Substitutions in a nanobody designed against an ester cyclase

The target is an ester cyclase from unclassified Ignavibacteria.

Target sequence: MSVQENLKIAKAFYDEFNNRNFANVQKLVDDNAELKLIPFNAKFTGKEGYLQLSQGWANAFPDGRCHVTNIAASEDGAVAEFAGRGTQTGTFMSPGGDIMPTGKRVDVPFCDVFKIKNGKIVSYNSYFDSATFMKQLGLIPEKV

Starting nanobody, numbered sequentially and the first reference for comparison: EVQLVESGGGLVQAGGSLRLSCVASGIDFSNSVMAWYRQPPGNERDWVATIFGPMTYYADSVKGRFTVSRDNAKNTLYLQMNSLEPEDTATYYCWDPWRKIWGQGTLVTVSS

Modelled complex:
């Protein structure tokens, strides 16, 4: 697909998440898409999987926002860099485990890699430093 | 009512191994964050390891020698300690960061 179309899709992914318009993002997700949180080894599939992923973050961080700093697109997809910011006032639930509310604020850099085919996200890999995330939540010490 | 009970401590020669256990009662800690700390004689408690699902995190002083794991069916947290050094001498505690409860501790003494 066109670079401009893929750029718009990647931007919409974050804009619609930030506005909690999850159904609008589901329309951009292929029925068989693979969505992964790489540091947590967590996998989600399709439109339902997107909802599980997005609600997991939004439930844990009700004030959570993706502050996009850069997006690069190609004919095959996009890469986005953003700061994920929020305060964990809810439980973070994931297939691999749960983090009960810490009351702590996070500001963690992310890099997301999209594969896009025919205007639909078919692959989404989210990369971030899980040790930094855990340190900011107070679950491991900042300096050891 | 709610308790964490550590066991498996004892006297061991340098270079030896021990496996510590922490059994939870009155709570189910399946899928939650759990940690090990240790308190050397006359010192503050130091972080040793944290486990969250499949993810494990270690203090630099124990990386490569210690392994944290859990058995959710037995409600038990483990710490496998290999290549023990005299500096590992401490009382070892398991820690539930959500409920803010400590175990009673198990003493590990590593002789030279």
């Amino acid at each position: 697909m066109s670079v401009q179309e893929n750029l718009k899709i990647a931007k919409a992914f974050y804009d619609e998440f930030n506005n909690r318009n999850f159904a609008n993002v589901q329309k951009l997700v292929d029925d068989n898409a693979e969505l992964k949180l790489i540091p947590f080894n967590a996998k989600f599939t399709g439109k339902e999987g997107y909802l599980q992923l997005s609600q997991g973050w939004a439930n844990a961080f009700p004030d959570g926002r993706c502050h996009v700093t850069n997006i690069a697109a190609s004919e095959d997809g996009a890469v986005a860099e953003f700061a994920g910011r929020g305060t964990q006032t809810g439980t973070f639930m994931s297939p691999g485990g749960d983090i009960m509310p810490t009351g702590k604020r996070v500001d963690v850099p992310f890099c997301d890699v999209f594969k896009i085919k025919n205007g639909k996200i078919v692959s989404y890999n989210s990369y971030f430093d899980s040790a930094t995330f855990m340190k900011q939540l107070g679950l491991i010490p900042e300096k050891v | 009512e709610v308790q964490l009970v550590e066991s498996g401590g004892g006297l061991v020669q340098a270079g030896g191994s021990l496996r510590l256990s922490c059994v939870a009662s009155g709570i189910d800690f399946s899928n939650s964050v759990m940690a090990w700390y240790r308190q050397p004689p006359g010192n503050e408690r130091d972080w040793v390891a944290t486990i969250f699902g499949p993810m494990t995190y270690y203090a630099d002083s124990v990386k490569g020698r210690f392994t944290v794991s859990r058995d959710n069916a037995k409600n038990t947290l483990y710490l496998q300690m290999n290549s023990l050094e005299p500096e590992d001498t401490a009382t070892y505690y398991c820690w539930d960061p959500w409920r803010k409860i400590w175990g009673q501790g198990t003493l590990v003494t590593v002789s030279s």

All structures and binding outcomes here come from computer prediction, not experiment.

Problem. What happens when the binder's CDR2 changes from proline 54 to glycine and methionine 55 to alanine?

Solution. Predicted affinity increases, and this mutant becomes the reference. Pro54 grazed target Phe40 and Gly96, and Gly54 also brushes Asn41. Ala55 trades methionine's packing on target Pro39 for light contact with Pro39 and Phe40. Binder Thr50 loses its hydrogen bond to the target's Leu139 backbone, and binder Phe52 loses contact with Met134. These contacts do not explain the gain, though a smaller, more flexible turn may settle more easily.

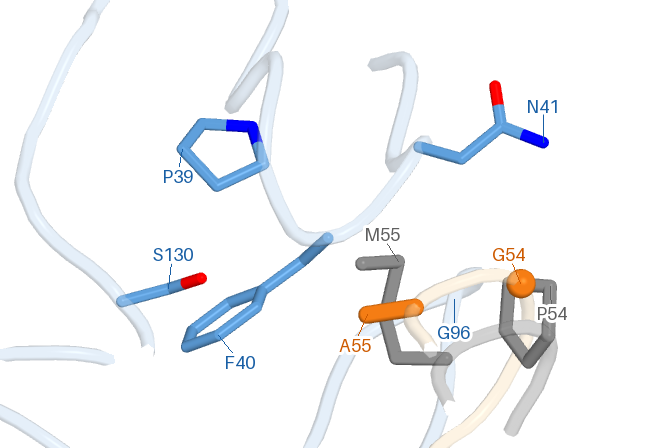
Proline 54 to glycine and methionine 55 to alanine near target Pro39, Phe40 and Asn41, with old side chains gray, new ones orange and target residues blue. The close-ups each come from a single predicted structure, whose polar contacts are dashed; some don't hold up in repeat predictions, and the text doesn't count them.

Problem. How does the binder fare with threonine 50 to arginine and tyrosine 57 to histidine, both in CDR2?

Solution. The pair is predicted to impair binding greatly and is dropped. Thr50 lay against target Ile140, while Tyr57 hydrogen-bonded to Ser130 and packed against Ser130, Ala131, Met134 and Ile140. The mutant cannot be placed reliably. A long, charged arginine may suit this largely nonpolar patch poorly, but either substitution could be responsible.

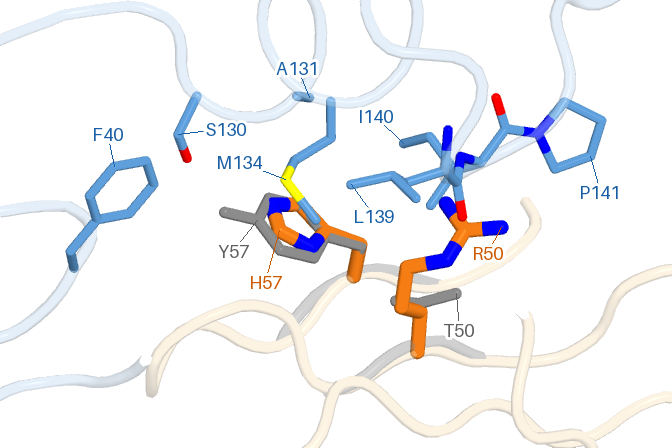
Threonine 50 to arginine and tyrosine 57 to histidine, overlaid on the reference pose near target Ser130, Met134 and Ile140.

Problem. What follows from changing phenylalanine 52 to tryptophan in CDR2?

Solution. Predicted affinity decreases sharply, so Phe52 stays. Both rings meet target Phe40, Phe92, Gly97, Asp98 and Ile99, and tryptophan adds a hydrogen bond to the Asp98 backbone. The contacts do not account for the loss; perhaps the larger ring fits only with strain.

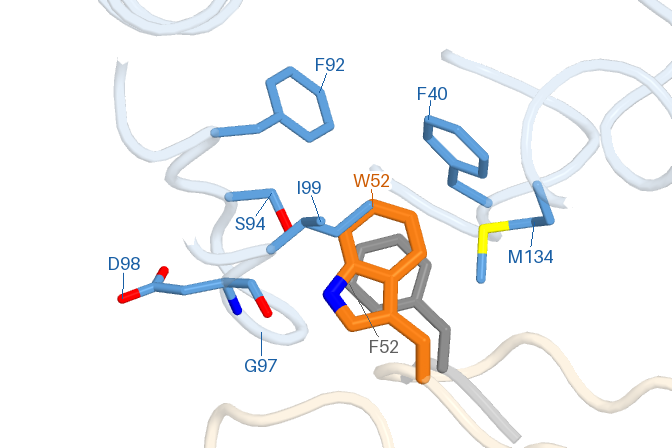
Phenylalanine 52 to tryptophan among target Phe40, Phe92, Asp98 and Ile99.

Problem. What is the effect of glycine 53 to leucine with tyrosine 57 to arginine in CDR2?

Solution. Predicted affinity falls far below the reference, and neither is kept. Gly53 only skimmed target Gly96, whereas Tyr57 covered the helix bearing Ser130, Ala131 and Met134. No dependable pose emerges. Losing that ring or crowding the turn could each contribute.

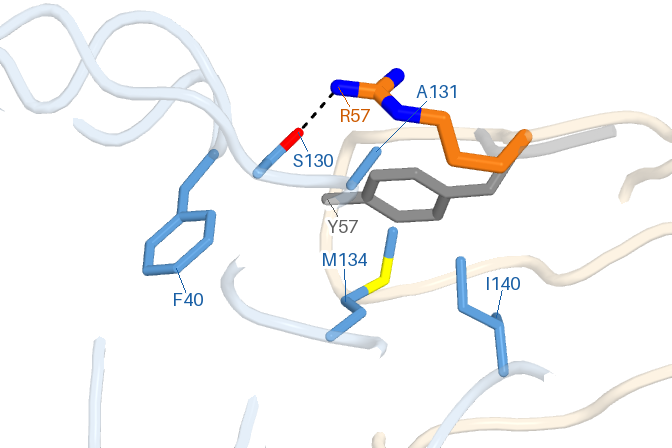
Tyrosine 57 to arginine near target Ser130, Ala131, Met134 and Ile140.

Problem. In CDR1, what do serine 32 to glutamine and valine 33 to leucine do together?

Solution. They are predicted to impair binding, and the reference stands. Ser32 brushed target Asp98, but Gln32 finds no lasting partner. Leu33 meets target Met134 and Leu139 just as valine did, and binder Phe52 regains Met134. The added bulk seems to buy little, though the cause of the decline is unclear.

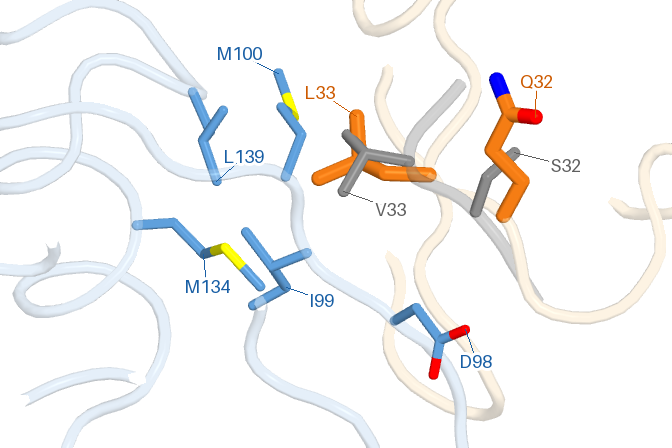
Serine 32 to glutamine and valine 33 to leucine near target Asp98, Met134 and Leu139.

Problem. How does the CDR2 mutant with phenylalanine 52 to methionine and glycine 53 to asparagine compare?

Solution. Predicted affinity is essentially unchanged, so the reference remains. Met52 keeps target Phe40, Gly97 and Ile99 but gives up Phe92 and Asp98. Asn53 extends glycine's light contact with target Gly96 to Pro95 and Gly97. Binder Thr50 and Gly54 gain hydrogen bonds to the backbones of target Leu139 and Gly96 respectively, while binder Asn31 stops packing on Gly97. Gains and losses may cancel.

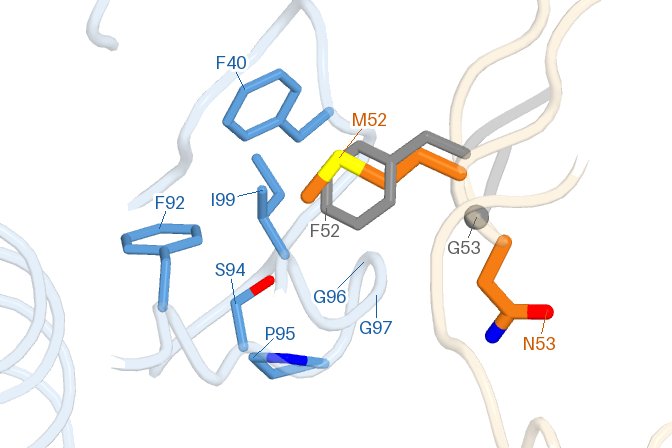
Phenylalanine 52 to methionine and glycine 53 to asparagine near target Phe40, Gly96 and Ile99.

Problem. What does glycine 53 to arginine do on its own?

Solution. Predicted affinity decreases, and Gly53 is retained. Where glycine hardly met the target, arginine hydrogen-bonds to the backbones of Phe40, Asn41, Pro95 and Gly96 and rests against Ala42, Gly96 and Gly97. More contacts need not mean a better design: immobilizing a long side chain and stripping water from its charge may cost more than they return.

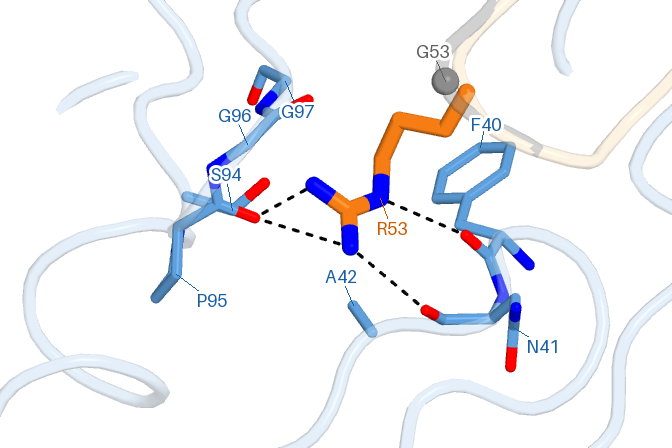
Glycine 53 to arginine near target Phe40, Asn41, Pro95 and Gly96.

Problem. What happens when valine 33 to leucine accompanies tyrosine 57 to threonine?

Solution. The combination is predicted to impair binding severely and is discarded. With no trustworthy pose, the new contacts are unknown. Leu33 preserved valine's packing on target Met134 and Leu139 in an earlier mutant, so suspicion falls on Thr57, probably too short to span target Ser130 and Ile140 as tyrosine does.

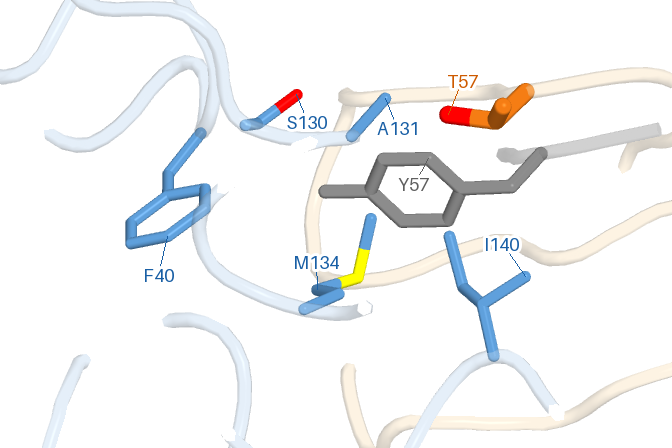
Tyrosine 57 to threonine near target Ser130, Met134 and Ile140.

Problem. What is the result of valine 33 to serine in CDR1?

Solution. Predicted affinity drops steeply, so Val33 stays. Valine nestled against target Met134 and Leu139; serine merely grazes Asp98 and Met134. Binder Phe52 regains Met134 and binder Gly53 forms a backbone hydrogen bond with target Gly96, without rescuing the mutant. A small polar group probably leaves this hydrophobic spot underfilled.

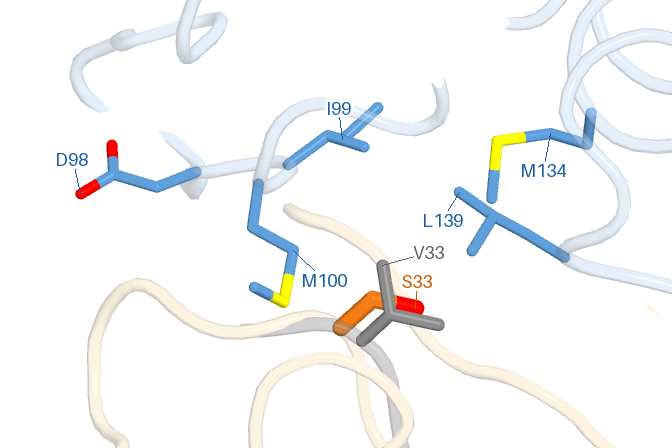
Valine 33 to serine near target Asp98, Met134 and Leu139.

Problem. How does threonine 50 to valine in CDR2 affect the binder?

Solution. It is predicted to impair binding and is set aside. These similarly shaped residues both lean on target Ile140, so the contacts offer no explanation. Threonine's hydroxyl may matter, since Thr50 hydrogen-bonds to the target's Leu139 backbone in some models, although not in the reference.

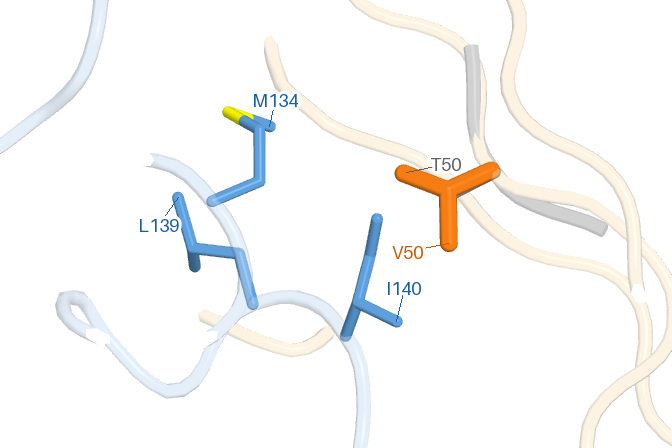
Threonine 50 to valine near target Leu139 and Ile140.

Problem. In CDR3, what comes of tryptophan 98 to glutamine?

Solution. Predicted affinity increases, and Gln98 joins Gly54 and Ala55 in the reference. Tryptophan packed only against target Met100. Glutamine reaches Ile99, Met100 and Leu139 and hydrogen-bonds to the Met100 backbone. A slender, flexible side chain with a polar tip appears to follow this surface better than a broad ring.

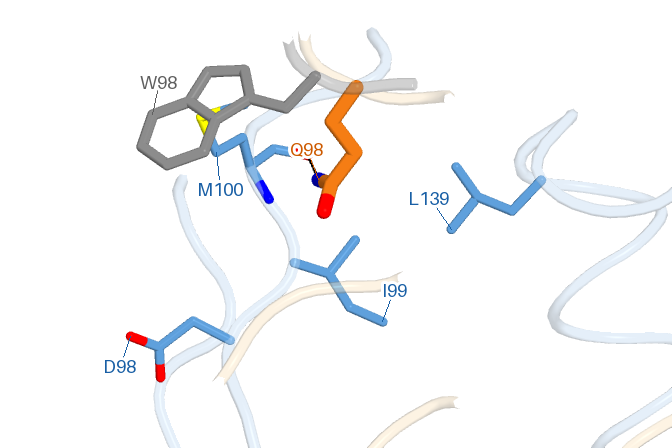
Tryptophan 98 to glutamine near target Ile99, Met100 and Leu139.

Problem. What does asparagine 31 to serine do in CDR1?

Solution. Predicted affinity stays about level, and the reference is unchanged. Asn31 packed against target Gly97 and Asp98 and shared a backbone hydrogen bond with Asp98. Serine keeps only the Asp98 packing, suggesting that asparagine's other contacts contribute little.

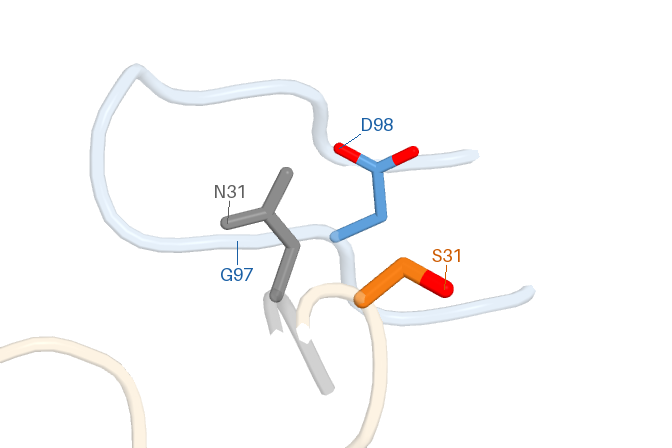
Asparagine 31 to serine beside target Gly97 and Asp98.

Problem. What about asparagine 31 to arginine?

Solution. This substitution is predicted to improve binding and enters the reference. Arginine preserves asparagine's contacts, adds a salt bridge to target Asp98 and hydrogen-bonds to the backbones of Ser94 and Pro95. Unlike arginine at binder position 53, it has an acidic partner, which may repay the cost of holding its charge at the interface.

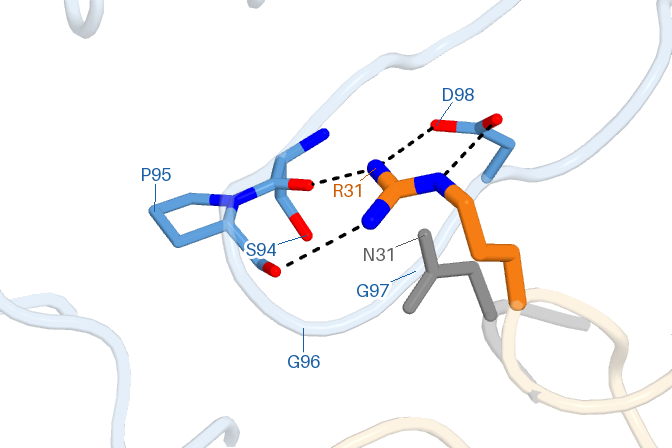
Asparagine 31 to arginine near target Ser94, Pro95 and Asp98.

Problem. How does the binder respond to phenylalanine 52 to leucine?

Solution. Predicted affinity decreases, and Phe52 is kept. Leucine still meets target Gly97, Ile99 and Met134 but loses Phe40, Phe92 and Asp98, while binder Val33 loses Leu139. Leucine probably lacks the reach and flat face needed to engage the target's aromatic rings.

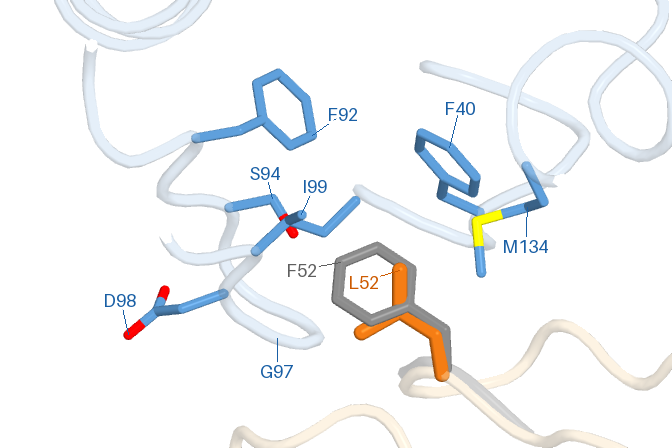
Phenylalanine 52 to leucine among target Phe40, Phe92, Ile99 and Met134.

Problem. What happens with arginine 31 to methionine plus tyrosine 57 to histidine?

Solution. Predicted affinity decreases greatly, and the mutant is not adopted. Met31 only brushes target Gly97 and Asp98, forfeiting arginine's salt bridge and hydrogen bonds. His57 keeps tyrosine's hydrogen bond to target Ser130 but loses Met134, and binder Gln98 loses Leu139. Both substitutions plausibly contribute.

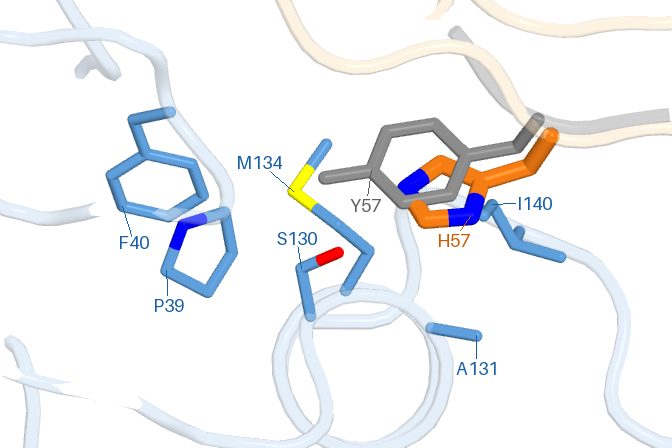
Tyrosine 57 to histidine near target Ser130, Ala131, Met134 and Ile140.

The best design carries Arg31, Gly54, Ala55 and Gln98. Its predicted binding is far better than the starting nanobody's, and its interface is modelled with confidence.

Final sequence: EVQLVESGGGLVQAGGSLRLSCVASGIDFSRSVMAWYRQPPGNERDWVATIFGGATYYADSVKGRFTVSRDNAKNTLYLQMNSLEPEDTATYYCWDPQRKIWGQGTLVTVSS

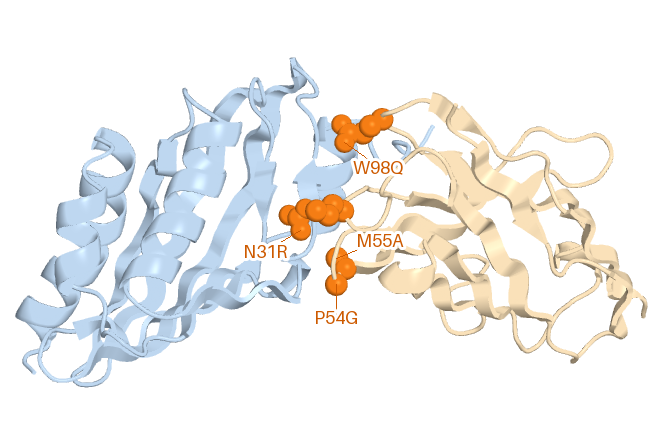
The final complex, with the target pale blue, the binder pale orange and side chains that differ from the start as orange spheres.

Against this target, the predictions favor a closely fitted hydrophobic core. Binder Phe52 meets target Phe40, Phe92 and Ile99, and Val33 covers Met134 and Leu139. Thr50 rests on target Ile140, with binder Trp47 on Ile140 and Pro141 and binder Pro97 on Leu139, though those two are never varied. Tyr57 combines aromatic packing with a hydrogen bond to target Ser130. Every mutant replacing it fares much worse, although each carries a second substitution.

Around that core, the predictions favor arginine at binder position 31 to pair with target Asp98, glutamine at 98 to reach the target's Met100 backbone, and small residues at 53 to 55. In the final model, binder Gly54 hydrogen-bonds through its backbone to target Asn41, and Ala55 packs against Phe40. The predictions disfavor tryptophan or leucine at binder position 52, serine at 33, valine at 50 and arginine at 53, even where the substitution adds hydrogen bonds.